# Nanobody design against a Nonomuraea lipoprotein

The starting design is a 113-residue nanobody that sits across several strands of a Nonomuraea lipoprotein and reaches a neighbouring acidic helix and loop. All three CDRs and some framework residues make contact. The structures and binding changes described here come from computation, and none has been measured.

Target: MSAALVCAVTACAASGTPTLQEAAQRLDADAETLISQWHLSAVERAEDHSCLPGQVRRFVRAESDLTGDFPALLDRLQAMGYAKVADDQDLRDGDEDVSVLRDPRTRVTFELTLLSGDHPGVQVVGKTICYAID

Starting design: QVQLQESGGGLVQAGGSLRLSCAASGNLFFLNKLGWYRQAPGKEREFVAAIITERFTRYADSVKGRFTISRDNAKNTVYLQMNSLKPEDTAVYYCASKTEGYWGQGTQVTVSS

Folding the sequences together gives this model.
């Protein structure tokens, strides 16, 4: 009885550094939740090979044409366990149109960009860190 | 990792024009937000312009109407067209992907009166 509850769950939680597979699964699942719930468009999924040589990361991009989605997407990501990253974007550029949220365990990161002006909306970018290719 | 390299700086008379280029070693698609920043002697680095995707641009108030940021995905390059230059535009100009933490080495722009 106790073996099933303790060993399987604790062994998974005892994993150290997440793998690309684990981080990509988290990214893909959470991005799909956002895409489906907010009906996001212009979805792009790709591997980014621009890391160090021999490394890759997973990348997802999507958009909403409703700026009002920004606070809702932000709240949903926080509810999913992503924490806002304190930024140093105070280079006197007034660039408060980007919120960066990171899962502390997997380091999966979402960037929410408020798009103002002629084509208002929200851009959502999700990405893993770079991993060695194996 | 991505390398950013600026070019196109130089000496120009007030009222003149320059076009700066920023060549990226990686695919610009993955750099999401790219920008130009500048630093004059004895001053803090300040924002000039940003482009998000191919169509969303932002400018510092001091350069609106005079500067235009654009990108050419085929050439993997971001541009800053600078028109109606003033002596106060004199600075080292940096291309950056601020959210990724990638910065170029800078290109000097000097506007003489």
């Amino acid at each position: 009885m106790s073996a099933a509850l303790v060993c399987a769950v604790t062994a998974c939680a005892a994993s150290g550094t997440p793998t690309l597979q684990e981080a990509a699964q988290r990214l893909d699942a959470d991005a799909e939740t956002l895409i489906s719930q907010w009906h996001l468009s212009a979805v792009e999924r790709a591997e980014d090979h621009s890391c160090l040589p021999g490394q890759v990361r997973r990348f997802v991009r999507a958009e909403s044409d409703l700026t009002g989605d920004f606070p809702a997407l932000l709240d949903r990501l926080q509810a999913m366990g992503y924490a806002k990253v304190a930024d140093d974007q105070d280079l006197r550029d007034g660039d408060e149109d980007v919120s960066v949220l990171r899962d502390p365990r997997t380091r999966v990161t979402f960037e929410l960009t408020l798009l103002s002006g002629d084509h208002p909306g929200v851009q959502v970018v999700g990405k893993t860190i770079c991993y060695a290719i194996d | 990792q991505v390398q950013l390299q600026e070019s196109g700086g130089g000496l120009v008379q007030a009222g003149g024009s320059l076009r700066l280029s920023c060549a990226a070693s990686g695919n610009l698609f993955f750099l999401n937000k790219l920008g130009w920043y500048r630093q004059a002697p004895g001053k803090e680095r300040e924002f000039v312009a940003a482009i998000i995707t191919e169509r969303f641009t932002r400018y510092a108030d001091s350069v609106k109407g005079r500067f235009t940021i654009s990108r050419d995905n085929a050439k993997n390059t971001v541009y800053l067209q600078m028109n109606s230059l003033k002596p106060e535009d004199t600075a080292v100009y940096y291309c950056a992907s601020k959210t990724e933490g990638y910065w170029g080495q800078g290109t000097q722009v000097t506007v003489s009166s």

Numbering is sequential along each chain, and residues belong to the binder unless marked as the target's. Each step is compared with the parent, the best design up to that point.

1. The model output for I52L with R58D is severely impaired binding. In CDR2, Arg58 forms salt bridges with target Asp95 and Asp97 and hydrogen-bonds to the backbone of target Gly94. Asp58 loses these and puts a negative charge near target Asp95. Leu52 touches more of the target than Ile52, so repulsion is the likelier cause, though the mutations are not separated.

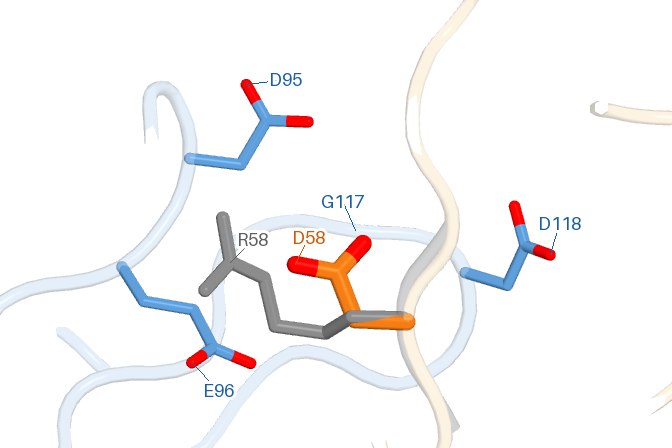
R58D near target Asp95 and Glu96, with the old binder laid onto the new pose, the old side chain gray, the new one orange and target residues blue. Here and below, any dashes link polar atoms that lie close in one sampled model; the discussion ignores those that don't recur across predictions.

2. The predicted summary for F30T with T99V is a major setback. In the parent, Phe30 of CDR1 lies against target Ala46, Glu47, Asp48 and Phe59, and Thr99 of CDR3 against target Glu111. The mutant cannot be placed reliably, so its contacts are unknown. Threonine is plausibly too small to cover the ring's patch.

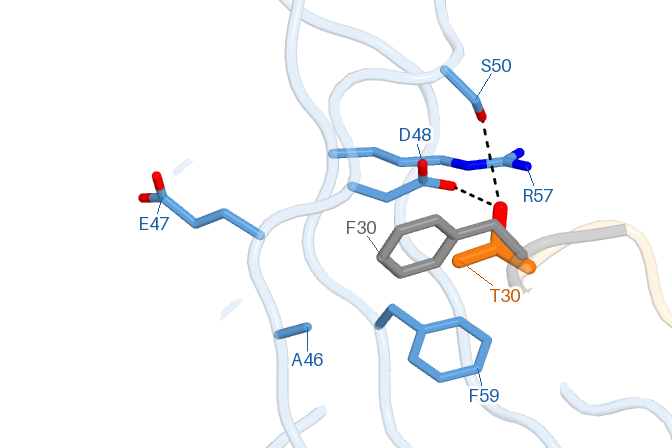
F30T with target Ala46, Glu47, Asp48 and Phe59.

3. With F29L, R58N, K98S and E100Y, the binder is expected to bind much less tightly. No trustworthy pose emerges. The mutations remove the ring resting on target Glu44, Phe59 and Arg61, along with the charges pairing Arg58 with target Asp95 and Asp97, Lys98 with target Asp93, and Glu100 with target Arg57 and Lys127. Losing so much charge complementarity probably contributes.

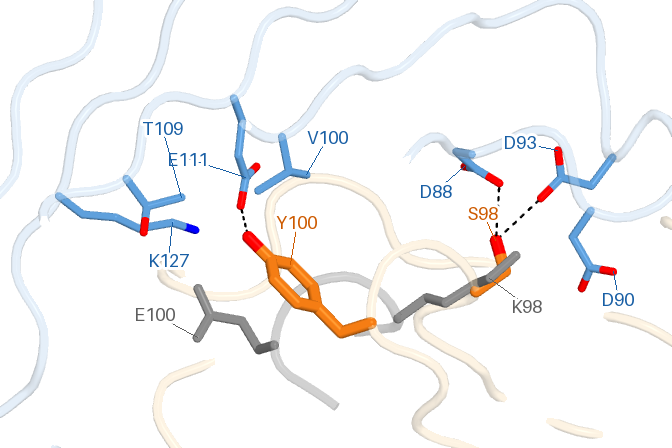
K98S and E100Y with target Asp90, Asp93, Glu111 and Lys127.

4. Once K33I and T53Y are made, the predicted interaction stays about as in the parent. Position 33 trades salt bridges with target Asp95 and Asp97 for packing on target Val98, while Tyr53 leans on target Arg61, which Thr53 only grazes. New packing may offset the lost charge pairs. The starting design remains the parent.

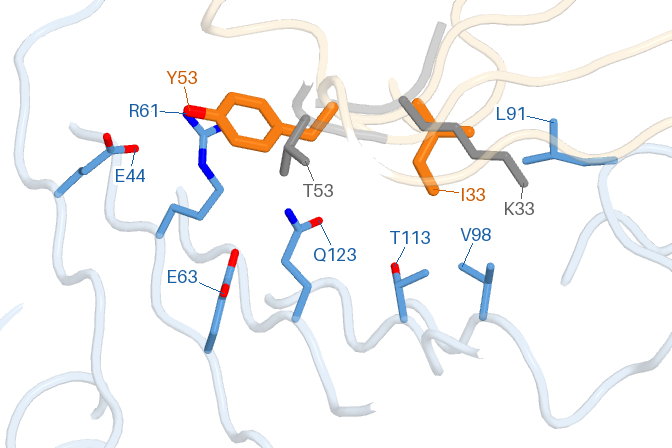
K33I and T53Y with target Arg61, Val98 and Gln123.

5. The G26A, K33R form is predicted to grip the target more tightly. Both changes lie in CDR1. Alanine's methyl group settles against target Ser50, which glycine hardly reaches. Arg33 keeps the salt bridge to target Asp97 but not to target Asp95, and framework Glu44 loses its bridge to target Arg92. The added packing may help, but the contacts do not fully explain the gain. This design becomes the parent.

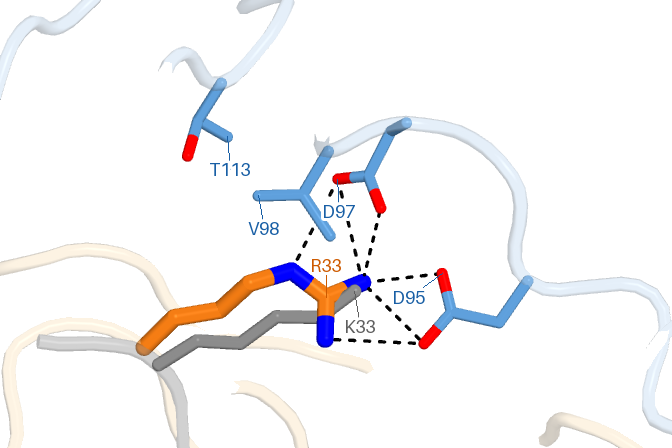
K33R with target Asp95, Asp97 and Val98.

6. As I read the prediction, F29A with N32D is a loss for binding. Ala29 retains a backbone hydrogen bond to target Arg61 but gives up the ring's packing. Asn32 hydrogen-bonds to target Arg61 and Gln123, whereas Asp32 forms a salt bridge with that arginine and loses the glutamine. Lys98 also parts from target Asp93. The new charge pair apparently cannot cover these losses.

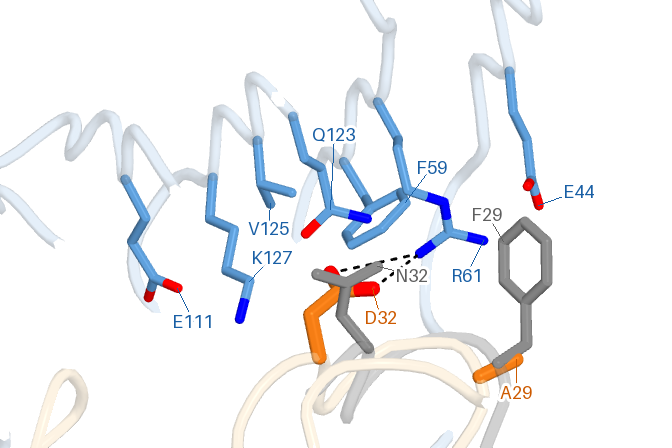
N32D and F29A with target Glu44, Phe59, Arg61 and Gln123.

7. The model output for N32H with R55K is impaired binding. His32 stays against target Val125 but hydrogen-bonds to target Glu111 in place of target Arg61 and Gln123. In CDR2, Lys55 scarcely reaches target Glu63, the salt-bridge partner of Arg55. Lysine keeps the charge but lacks arginine's reach and broad bonding tip, which may matter here.

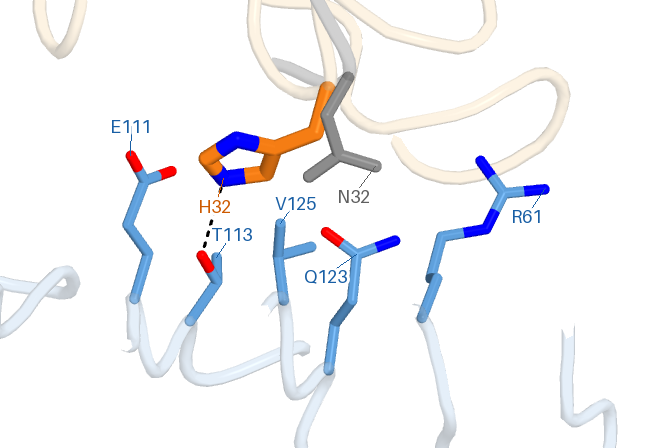
N32H with target Arg61, Glu111, Gln123 and Val125.

8. The predicted summary for A26G, N32D, R58K and E100Q is a heavy setback. The model finds no dependable placement. The mutations remove the methyl at target Ser50, alter the group bonding to target Arg61 and Gln123, shorten the side chain facing target Asp95 and Asp97, and neutralize the partner of target Arg57 and Lys127. Any of them could contribute.

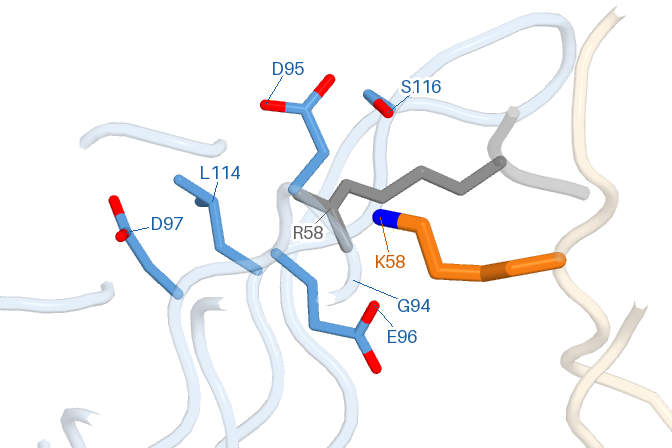
R58K with target Gly94, Asp95, Glu96 and Asp97.

9. With N27K, N32F, R55L and F56Q, the binder is expected to bind far less tightly. Position 27 loses its backbone hydrogen bond to target Ser50. Phe32 packs against target Phe59, Arg61 and Val125 but cannot make asparagine's hydrogen bonds, and Leu55 abandons target Glu63. Gln56 bonds to the backbone of target Ser116 while leaving target His119. Greasy side chains seem poor substitutes for the polar pairings at 32 and 55.

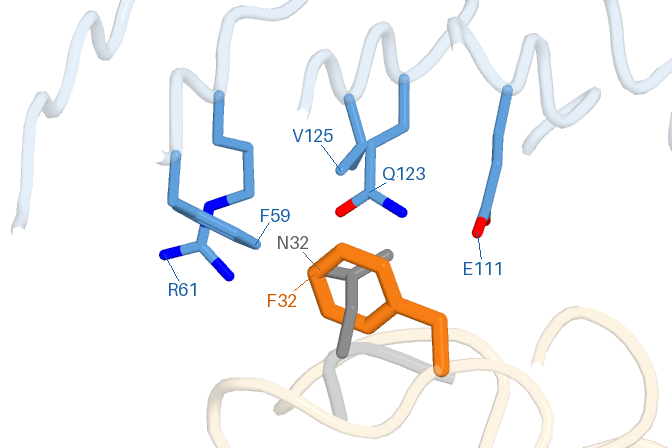
N32F with target Phe59, Arg61, Gln123 and Val125.

10. Once T53S and F56Y are made, the predicted interaction is strengthened. Ser53 stays against target Arg61 and adds a hydrogen bond to target Gln123. Tyr56 preserves the ring's contact with target Leu115 and His119 and adds a hydrogen bond to target Glu63. Both CDR2 changes appear to satisfy polar groups while keeping their own packing, and both pass into the new parent.

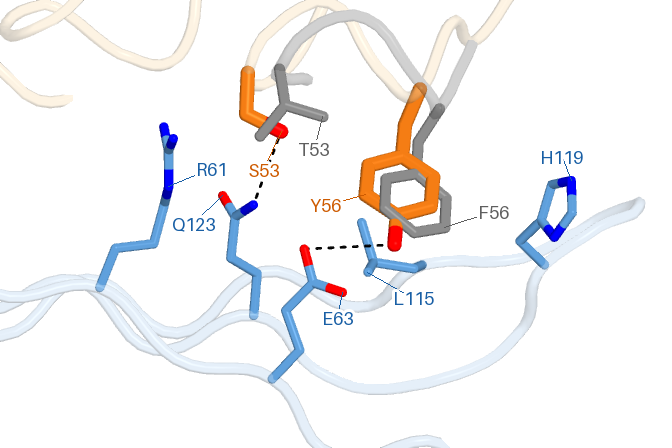
F56Y and T53S with target Arg61, Glu63, Leu115, His119 and Gln123.

11. The I52K, R58Q, K98R, T99S form is predicted to grip the target far less tightly. Its pose is too uncertain to interpret. In the parent, Ile52 brushes target Thr113, Arg58 pairs with target Asp95 and Asp97, Lys98 pairs with target Asp93 and Asp95, and Thr99 meets target Val98, Val100 and Glu111. Losing Arg58 is a recurring suspect, but it is not isolated.

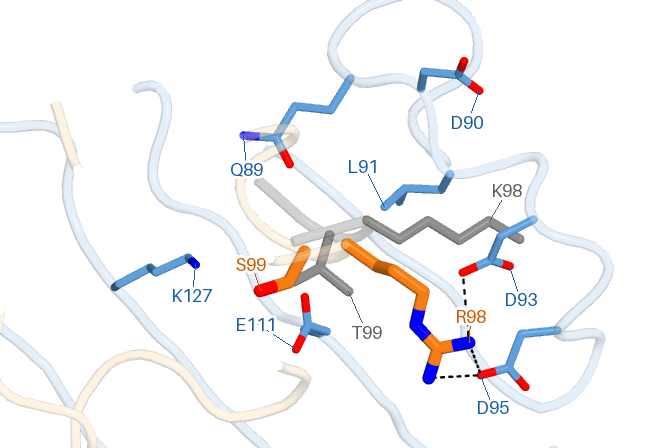
K98R and T99S with target Asp90, Asp93, Asp95 and Glu111.

12. To my eye, F29H with E100D is a computed non-event for binding. His29 exchanges packing on target Phe59 and Arg61 for a hydrogen bond to target Glu44. The shorter Asp100 still bridges to target Arg57 and Lys127, without Glu100's close approach to the like charge of target Glu111. Gains and losses seem to balance, and the parent is unchanged.

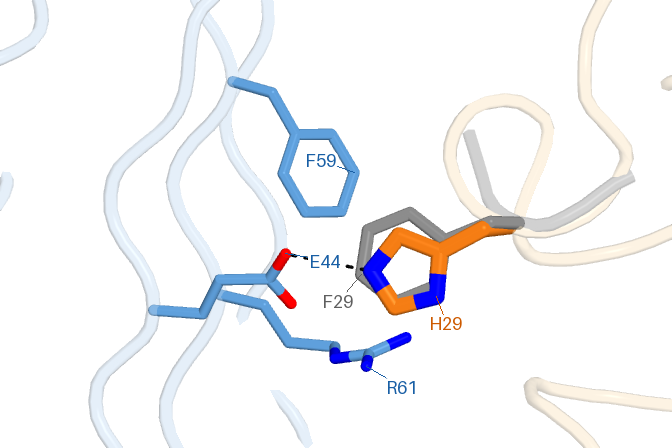
F29H with target Glu44, Phe59 and Arg61.

13. The model output for F29H, L34I, T99A and E100D is improved binding. His29 and Asp100 behave as in step 12, so the difference points to L34I, T99A or both. Position 34 makes no lasting target contact before or after. Ala99 gives up threonine's hydrogen bond to target Glu111 and its contact with target Val98, but still packs on target Val100 and Glu111 and gains a backbone hydrogen bond to target Arg102. The smaller residue may let CDR3 seat better. All four mutations are carried forward.

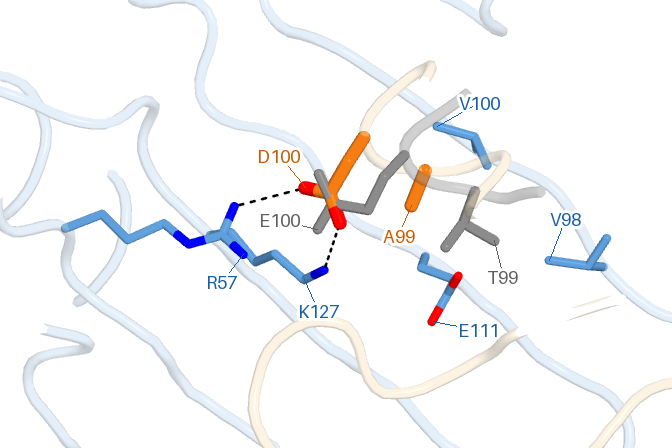
T99A and E100D with target Arg57, Val100, Glu111 and Lys127.

14. The predicted summary for L31I, R33E, Y56R and R58F is a severe setback. Glu33 forfeits the salt bridges Arg33 makes in this parent with target Asp95 and Asp97, and sits near the like charge of target Glu111. Phe58 cannot pair with target Asp97, and the binder shifts. Ile31 keeps the backbone bond to target Lys127 and Arg56 still touches target Leu115, so the lost positive charges at 33 and 58 are the likelier cause.

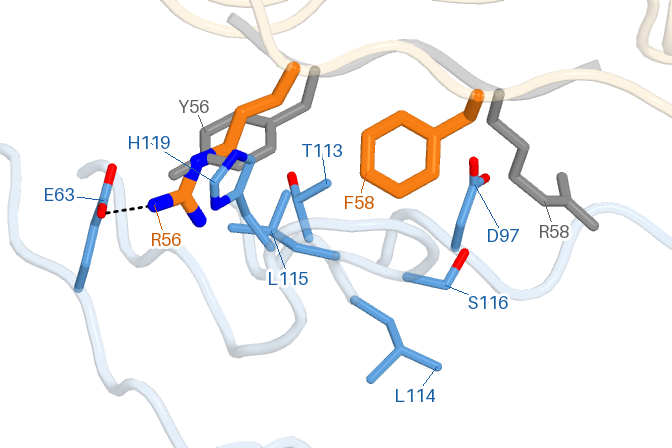
Y56R and R58F with target Asp97, Thr113, Leu114 and Leu115.

15. With F30Y, L31A, I52L and D100A, the binder is expected to bind much less tightly. Tyr30 and Ala31 reproduce the parent's contacts, and Leu52 adds target Gln123 to target Thr113. Ala100, however, loses the salt bridges to target Arg57 and Lys127. That is the clearest damage, although other contacts also slip, including the Asn32 bond to target Arg61.

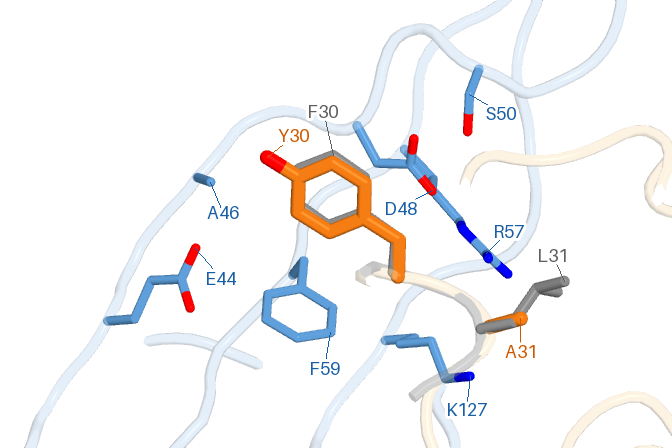
F30Y and L31A with target Ala46, Asp48, Phe59 and Lys127.

The best design comes from step 13 and carries G26A, F29H, K33R, L34I, T53S, F56Y, T99A and E100D. It is predicted to bind far better than the start, with a confidently modelled interface.

Final design: QVQLQESGGGLVQAGGSLRLSCAASANLHFLNRIGWYRQAPGKEREFVAAIISERYTRYADSVKGRFTISRDNAKNTVYLQMNSLKPEDTAVYYCASKADGYWGQGTQVTVSS

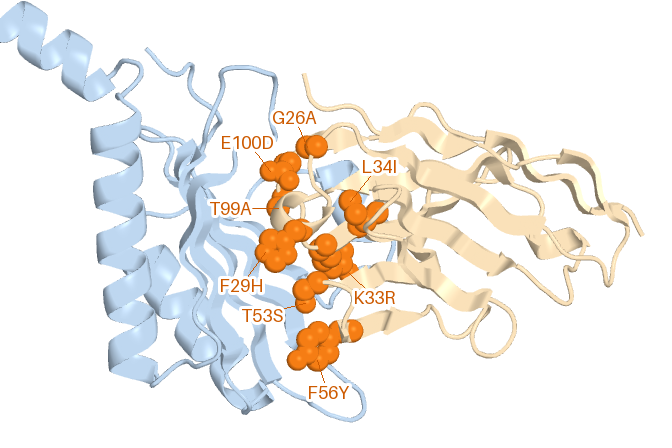
The final complex, with the target pale blue, the binder pale orange and side chains that differ from the start as orange spheres.

## What the target wants

The predictions favor matched charges, though every step combines mutations and single-position preferences remain inferences. Arg33, Arg58 and Lys98 face target Asp93, Asp95 and Asp97, and Arg55 faces target Glu63. Every design replacing Arg58 fares far worse, even one with lysine, whereas position 33 tolerates isoleucine alongside T53Y. Position 100 suits either acidic residue, opposite target Arg57 and Lys127.

Between the charges, the predictions favor Phe30 over target Ala46 and Phe59, a ring at 29, and an aromatic at 56 against target Leu115. Asn32 and Ser53 supply compact hydrogen-bonding groups near target Gln123, and alanine fits at 26 and 99. Framework Tyr37, Glu44, Arg45 and Phe47 hold the target's stretch from Asp90 to Asp95. The changes to avoid are acids at 33 or 58, a neutral residue at 100, and replacements for Asn32 or Arg55.